A binder for this site on a SET domain-containing protein from the Rhizobium/Agrobacterium group faced a mixed chemical problem: it had to cover hydrophobic side chains on strands and loops while accommodating exposed backbone and nearby acidic residues. Every structure and outcome here came from a prediction model, and binding was never measured.

Target sequence: MSFTWFSPKVEKRKSRIEGTGLVAIEAIAAGELIVVKGGHIFERAERDEIGKRLGPSEIQIDHHLFIGPSRAHERDAAMMYLNHSCDPNVGVRGQISFFAMRDIESGEELAFDYATGDNDDWVMNCQCGASDCRKRITGQDWRLPDLQRKYRGWFSDYLAREIGDD

Starting minibinder, 90 residues: RSILEYLIDVLIRKVREFRRELEGDDDDDDDDDDDESLRRKAHGRFRLARELLALAMTGPEDEEFIEFLIEILERIETKLRELQERRRRQ

Modelled complex:
């Protein structure tokens, strides 16, 4: 039983970015569905408590809502293993659905820009290696006008509504 | 009628019931910041329910996929009921 649904064209492997990542094991066409995030639905206070026990394992789906595992034995099945990239090949449409932004070759690591889904207070040093890497990324990057233009049509619905990009 | 079509019909029916519960509860009581926050959270859950239906219509034609979507919807329904109970107590 899986908490998160994965396309049969992907596999969890050692990441070139960090830790474990998601990698294409055959060609994926632009627009194909890659991941649907699953788990329990919880609010920020519960997300914070779960995070103390499990570490980061959820995604944000609205200003006050998150989806992910709530117990340790659920964590591996619920994690998407989609790392951040400032030059992504995967994007969100909706709140929990992740699609190929372009044609993807077998062997490519799959990643999305966390700015397209998060409205939160975290800060992270980025090691994605992209030529246009922002280096320091935050849960507030969705507010950056350059990213709003770059990711037109690829923001999670709750952020797209804030931007006027729906 | 196939098992897949039956499961999609279950999902459609649950989303319709979800919408009715949201609309039935929301007529008059909106003068509290806590009530506004709860209403926003309920509508966010409904938007997710609509996404699940869209996935059933356009995603893999696979019984396990549709069952997965129904599981998420059931978790949304459970959490909405908890929000409604919390509102009644306050």
């Amino acid at each position: 039983m899986s908490f998160t649904w994965f396309s049969p064209k992907v596999e969890k492997r050692k990441s070139r970015i960090e830790g474990t990542g998601l990698v294409a094991i055959e060609a994926i066409a632009a627009g194909e569905l890659i991941v649907v995030k699953g788990g329990h639905i919880f609010e920020r206070a519960e997300r914070d408590e779960i995070g103390k026990r499990l570490g980061p394992s959820e995604i944000q789906i609205d200003h006050h809502l998150f989806i992910g595992p709530s117990r340790a034995h659920e964590r591996d099945a619920a994690m998407m293993y989609l790392n951040h990239s400032c030059d992504p090949n995967v994007g969100v449409r909706g709140q929990i659905s992740f699609f190929a932004m372009r044609d993807i070759e077998s062997g490519e690591e799959l990643a999305f820009d966390y700015a397209t889904g998060d409205n939160d207070d975290w800060v992270m040093n980025c090691q994605c290696g992209a030529s246009d890497c922002r280096k320091r990324i935050t849960g507030q990057d969705w507010r950056l006008p350059d990213l709003q233009r770059k990711y037109r049509g690829w923001f999670s619905d709750y952020l797209a509504r804030e931007i006027g990009d729906d | 009628r196939s098992i897949l079509e039956y499961l999609i019909d279950v999902l459609i029916r649950k989303v319709r019931e979800f919408r009715r519960e949201l609309e039935g509860d929301d007529d008059d009581d909106d003068d509290d910041d806590d009530d506004e926050s709860l209403r926003r959270k309920a509508h966010g859950r409904f938007r997710l329910a609509r996404e699940l239906l869209a996935l059933a219509m356009t995603g893999p034609e696979d019984e396990e996929f549709i069952e997965f979507l129904i599981e998420i919807l059931e978790r949304i329904e459970t959490k909405l009921r908890e929000l409604q109970e919390r509102r009644r107590r306050q």

The binder approached with helices 2 and 3. Each variant was built on, and compared with, the best design so far, called the incumbent.

## Variant 1: G44->A and K79->S

Binder G44, in helix 2, grazed target D62 and Q95, while K79, in helix 3, formed a salt bridge with target E46. Replacing both was predicted to be advantageous, and this became the incumbent. A44 rested against target D62, and S79 exchanged the salt bridge for contact with target I41. Alanine may have steadied its helix, or serine allowed a closer fit, but neither was tested alone.

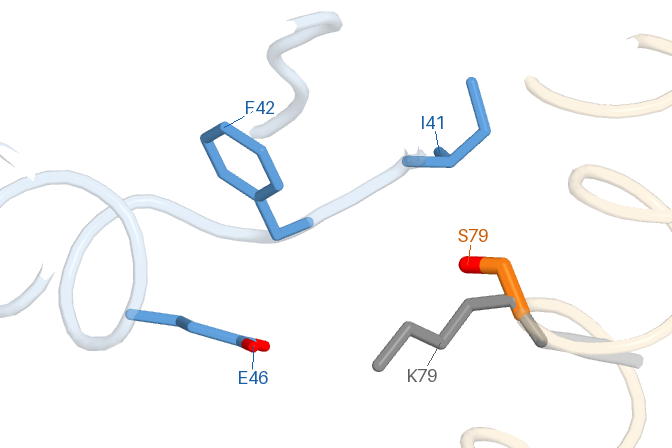
K79->S, with the old side chain gray, the new one orange, and target I41, F42 and E46 blue. Throughout, dashed lines are the polar contacts of just the one model drawn; the discussion ignores those that don't recur across predictions.

## Variant 2: A44->N and R45->H

In helix 2, A44 touched target D62, and R45 paired with target E43 while lying against L65. The substitutions were predicted to be tolerated, with no real gain, so the incumbent stayed. N44 hydrogen-bonded to the backbone of target I61, but H45 only brushed target L65, and binder R47 switched from target D62 to D157. Gains and losses may have cancelled.

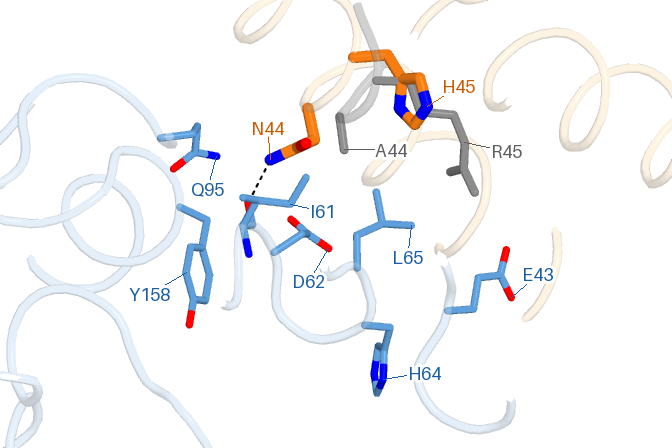
A44->N and R45->H near target E43, I61, D62 and L65.

## Variant 3: R45->N and E51->S

Binder R45, the partner of target E43, changed together with E51, which hydrogen-bonded from helix 2 to the backbone of target Q95, I96 and S97. This variant was predicted to be severely damaging and was discarded. S51 kept only a hydrogen bond to target Q95, and N45 scarcely reached the target. Since variant 2 had lost the R45 salt bridge harmlessly, the likelier cause was that serine could not replace the carboxylate's hold on the backbone.

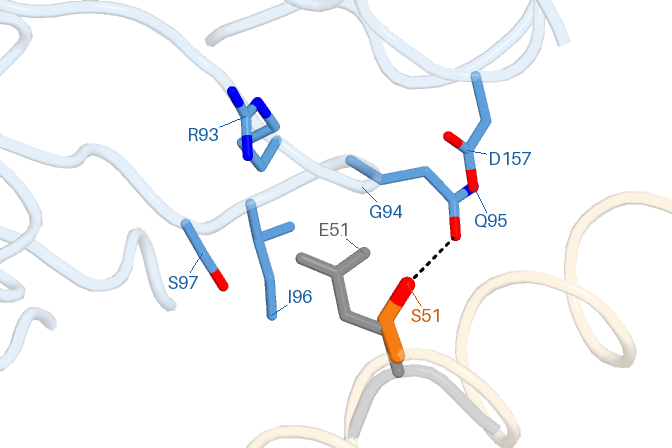
E51->S beside target G94, Q95, I96 and S97.

## Variant 4: L48->M and F65->M

Binder L48, in helix 2, lay against target I96, and F65, in helix 3, covered target W5, L33 and V36. Methionine at both was predicted to be tolerated, leaving the incumbent in place. M48 extended to target I61 and Q95, whereas M65 retained only W5. Broader packing in one place perhaps offset thinner packing in the other.

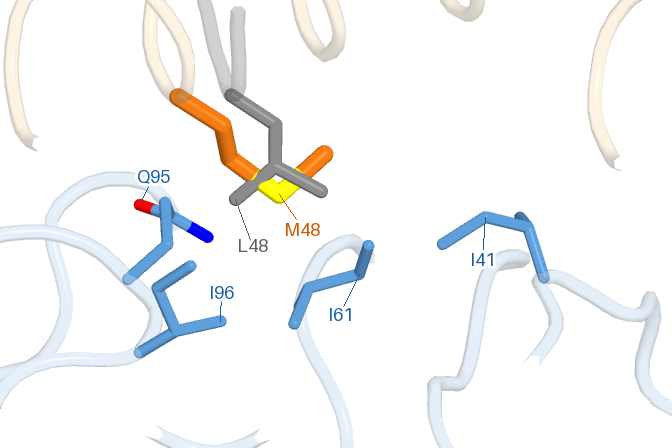
L48->M among target I41, I61, Q95 and I96.

## Variant 5: K41->R and F65->Q

K41, in binder helix 2, paired with target E43 and touched H64, while F65 occupied the hydrophobic patch around target W5. The combination was predicted to be damaging and was dropped. R41 preserved the lysine's partners, but Q65 lost target L33 and V36. Methionine had lost those too, so glutamine's polarity on a greasy surface seemed the more plausible liability.

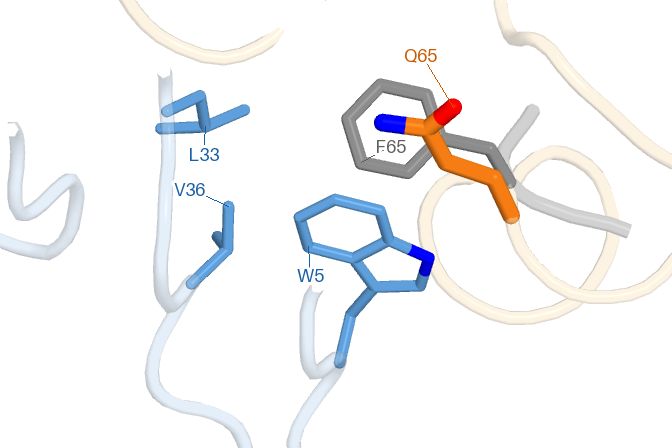
F65->Q beside target W5, L33 and V36.

## Variant 6: K41->I and A44->T

Binder K41 still engaged target E43 and H64, and A44, a turn away, touched target D62. These substitutions were predicted to be advantageous, and both passed into the new incumbent. The binder shifted: its I41 had no stable partner, T44 met target L65, and R40 formed a salt bridge with target D62 and touched H64. Binder R45 and R47 gave up their salt bridges. The benefit may have come from reseating the helix as a whole.

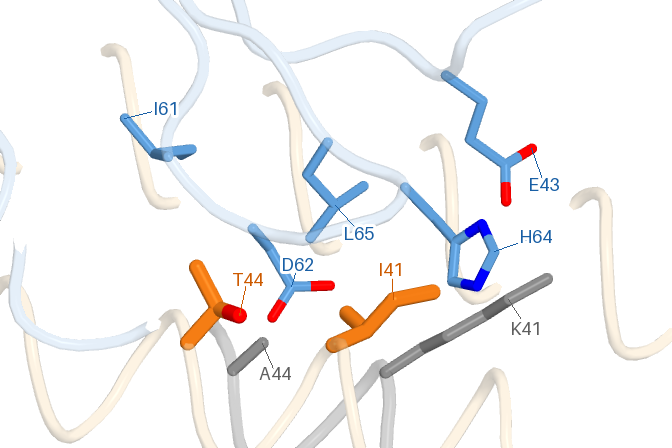
A44->T and K41->I near target E43, D62, H64 and L65.

## Variant 7: S37->R and I76->M

Binder S37, in helix 2, just reached target E43, and I76, in helix 3, sat against target I41 and I67. The longer side chains were predicted to be tolerated but were not retained. R37 paired with target E43 and touched H64, and M76 added target I96. Binder R40 lost its packing on target D62 and H64, possibly offsetting those gains.

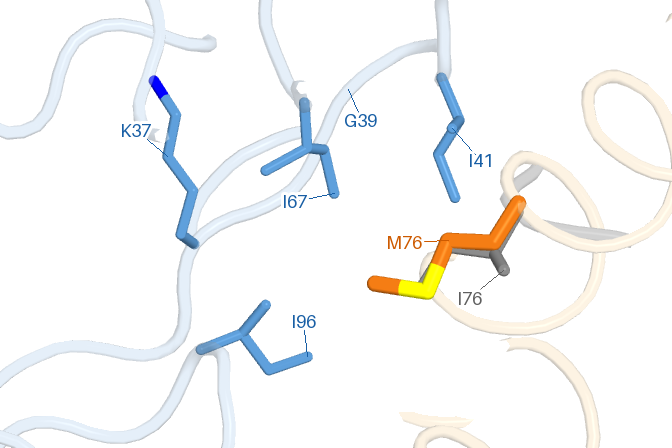
I76->M among target I41, I67 and I96.

## Variant 8: R39->A and R45->F

Neither of these helix 2 arginines held a persistent target contact in the incumbent. Their replacement was predicted to be severely damaging, and it was rejected. The new side chains also made no lasting contact, although elsewhere binder L52 left target I96 and binder L69 left target V36. Contacts at the substituted positions did not explain so large an effect.

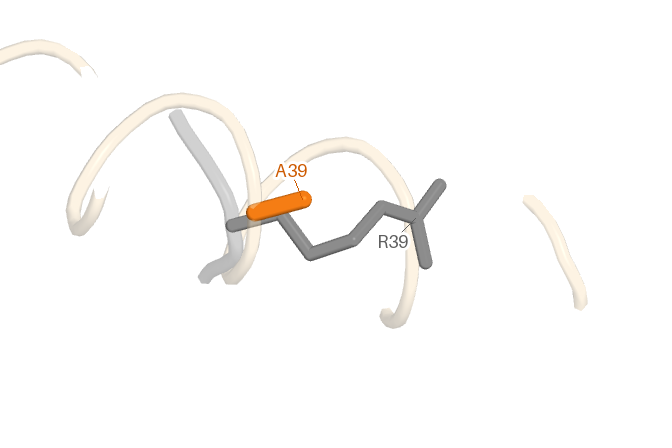
R39->A, with no target residue near enough to draw.

## Variant 9: R75->M and S79->W

In helix 3, R75 lay across target F3, G39 and H40, while S79 touched target H40 and I41 and now hydrogen-bonded to the latter's backbone. Predicted to be severely damaging, this variant was set aside. M75 lost target F3; W79 kept a backbone hydrogen bond and reached target L65. Binder R40 and L52 also lost packing, so the bulky indole may have disturbed the fit, though removing the arginine could have mattered as much.

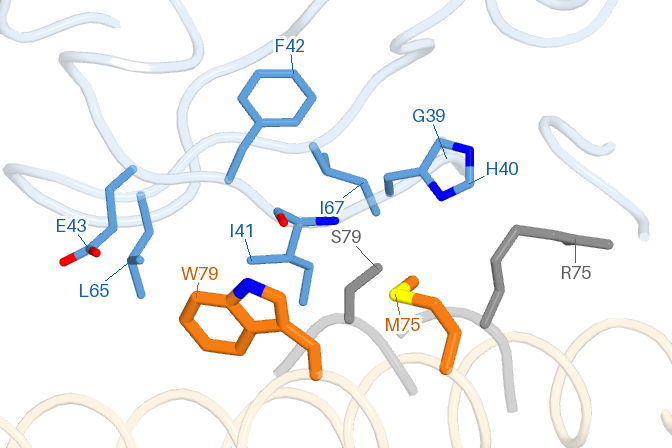
S79->W and R75->M beside target G39, H40, I41 and L65.

## Variant 10: R40->E and L48->M

Binder R40 paired with target D62 and touched H64, and L48 rested on target Q95 and I96. The charge reversal and methionine together were predicted to be tolerated, without displacing the incumbent. M48 kept the leucine's partners. E40 sat near the like charge of target D62, but hydrogen bonds to target H64 and the backbone of H63 and H64 probably compensated.

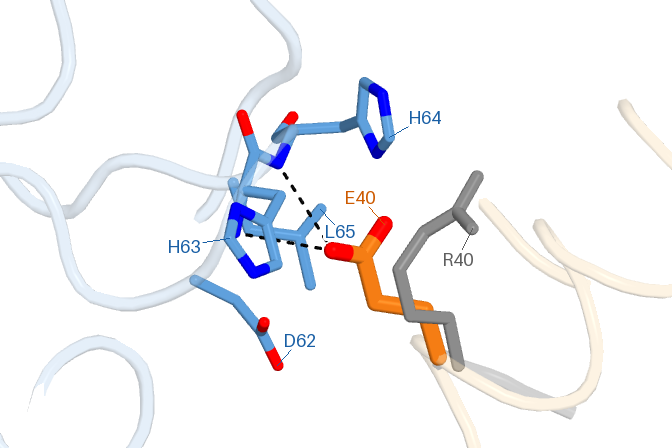
R40->E beside target D62, H63, H64 and L65.

## Variant 11: E71->G and R87->H

In helix 3, E71 had no regular target partner, and R87 formed a salt bridge with target E43. The pair was predicted to be tolerated, essentially neutral, and the incumbent remained. H87 touched and hydrogen-bonded to target E43, suggesting that another polar contact could stand in for the salt bridge. G71 stayed clear of the target.

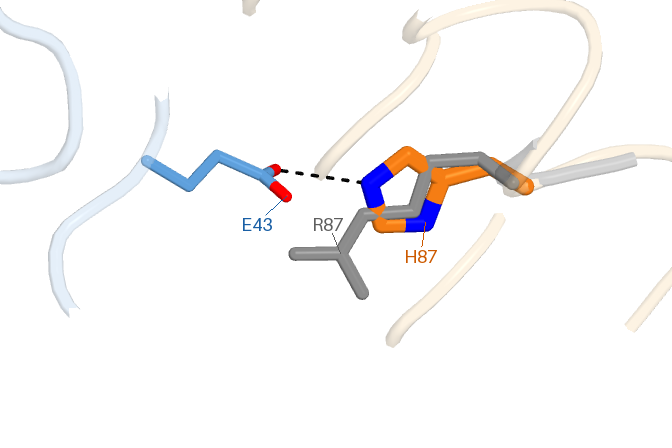
R87->H beside target E43.

## Variant 12: R47->H and E71->L

Binder R47, in helix 2, lay against the similarly charged target R161, while E71 was outside the interface. Again the substitutions were predicted to be tolerated, and neither was adopted. H47 touched target Q95 and hydrogen-bonded to D157, and L71 found no partner. The lack of gain suggested that repulsion between the arginines had cost little.

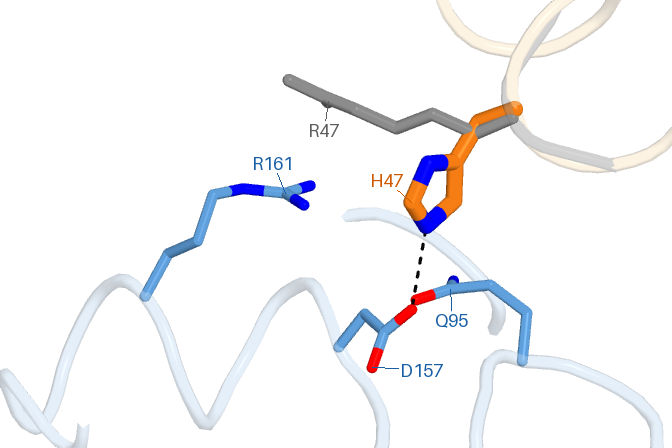
R47->H near target Q95, D157 and R161.

## Variant 13: S79->K and L83->I

Binder S79 hydrogen-bonded to the backbone of target I41, and L83, a turn further along helix 3, leaned on target E43. This variant was predicted to be damaging and was not kept. I83 maintained its contact, but K79, though still touching target I41, lost the hydrogen bond and target H40. Binder R40 also lost its salt bridge. Taken with variants 1 and 9, this suggested that a small residue suited position 79, although that position never changed alone.

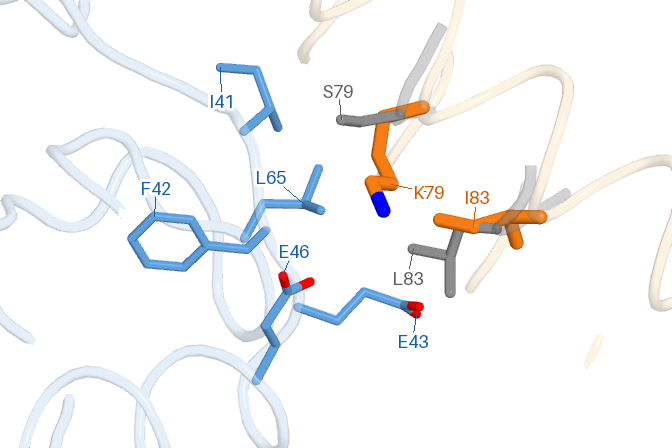
S79->K and L83->I near target I41, E43 and E46, with the old binder superposed on the new pose.

## Variant 14: R50->Q and R87->F

R50, in binder helix 2, lacked a stable target contact, whereas R87 paired with target E43. Exchanging them was predicted to be damaging, so the incumbent stood. Neither new residue engaged the target, and the binder shifted, separating its L52 from target I96. Unlike histidine, phenylalanine could offer the carboxylate no hydrogen bond, a plausible cause, though R50->Q may have contributed.

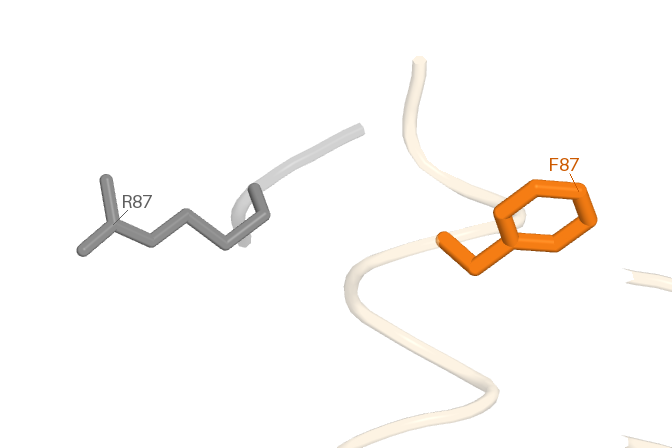
R87->F, with the old binder superposed on the new pose and no target residue close enough to draw.

## Variant 15: L55->M and F68->I

Binder L55, in helix 2, contacted target L33, V36 and S97, and F68, in helix 3, lay along target S2 through W5. Although both positions stayed hydrophobic, the variant was predicted to be severely damaging and was discarded. M55 kept target V36 but traded L33 and S97 for I96, while I68 lost target F3. The salt bridge from binder R40 also disappeared. Side-chain shape apparently mattered at one or both positions.

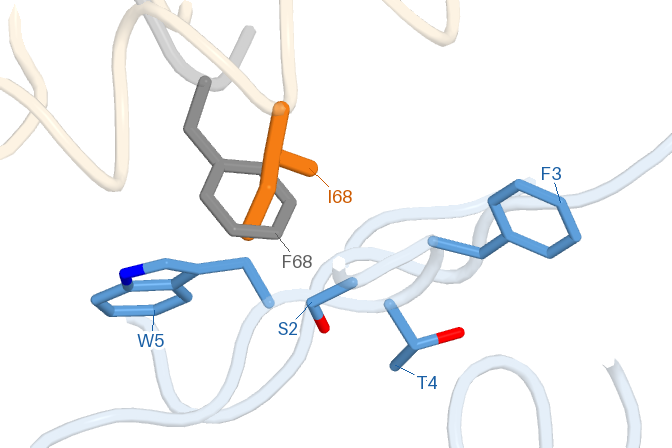
F68->I against target S2, F3, T4 and W5.

## Variant 16: R40->Q and L69->W

Binder R40 engaged target D62 and H64, and L69, in helix 3, touched target V36. The result was predicted to be damaging, leaving the incumbent unchanged. W69 spread over target W5, L33 and V36, but binder F65 lost its contact with that L33. Q40 merely grazed target H64. Losing the salt bridge without the hydrogen bonds that glutamate had supplied may have outweighed any extra packing.

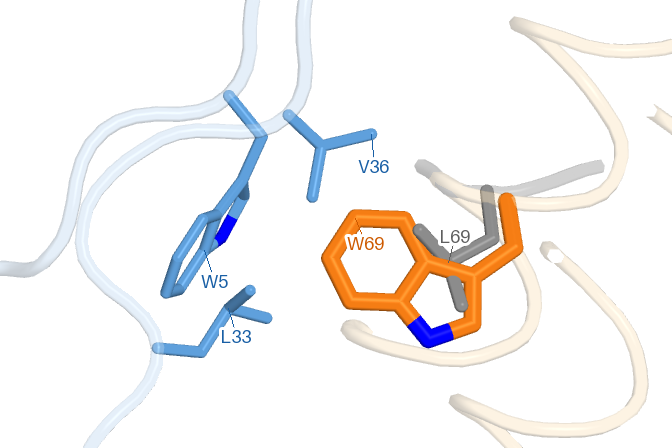
L69->W against target W5, L33 and V36.

## Variant 17: R40->N and R75->L

Binder R40 held target D62 and H64, while R75 spanned target F3, G39 and H40. Removing both arginines was predicted to be damaging, and the variant was dropped. The binder moved, N40 made no lasting contact, and L75 touched target M1 and G39 but neither F3 nor H40. Both losses echoed earlier damaging variants, so either could have been responsible.

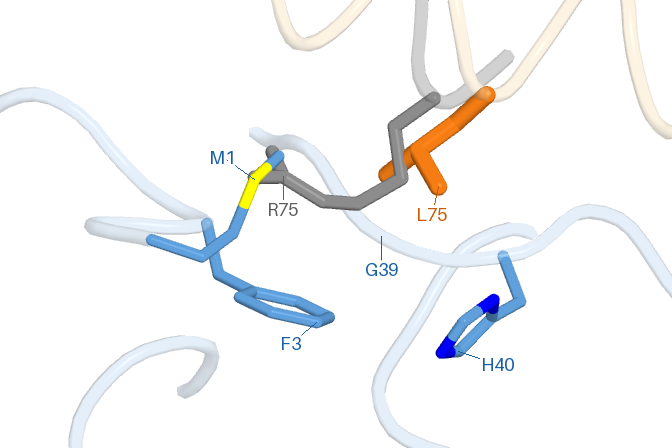
R75->L near target M1, F3, G39 and H40.

## Variant 18: S37->K and L80->T

Binder S37 lightly touched target E43, and L80, in helix 3, rested on target I41. The changes were predicted to be tolerated, with no advantage over the incumbent, which stayed. K37 found no steady partner, while T80 still reached target I41, suggesting that a smaller side chain sufficed there.

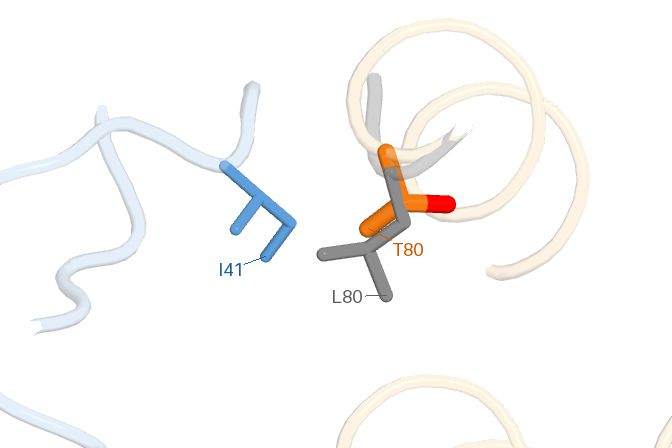
L80->T beside target I41.

## What the predictions favored

The best design was variant 6, carrying K41->I, G44->T and K79->S relative to the start. Together these were predicted to be strongly advantageous, and the interface was modelled with confidence.

Final sequence: RSILEYLIDVLIRKVREFRRELEGDDDDDDDDDDDESLRRIAHTRFRLARELLALAMTGPEDEEFIEFLIEILERIETSLRELQERRRRQ

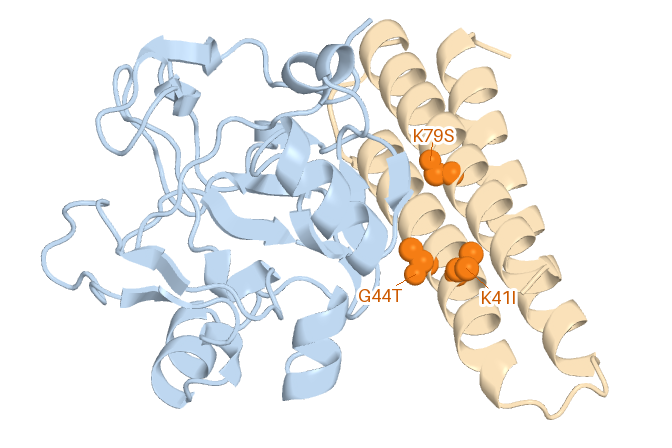
The final complex, with the target pale blue, the binder pale orange, and side chains that differ from the start as orange spheres.

The predictions favored a hydrophobic center, with binder L48 and L52 on target I96, binder L55, F65, L69 and I72 over target W5, L33 and V36, binder F68 along the target's N-terminal loop, and binder I76 on target I41 and I67. Methionine was tolerated at 48, 65 and 76. Among the binder's polar positions, they favored glutamate at 51 against the backbone of target Q95 to S97, a small hydrogen-bonding residue at 79, and arginine at 75. Position 40 fared best when it engaged the target around D62 and H64, and position 87 when it offered target E43 a polar partner. Isoleucine at 41 with threonine at 44 was preferred even at the cost of existing salt bridges.

Because substitutions came in pairs, these assignments remained inferences. The predictions argued against shortening binder 51, enlarging 79, making 65 polar, reshaping 55 and 68 together, or assuming that residues without target contacts, such as R39 and R45, could be changed freely.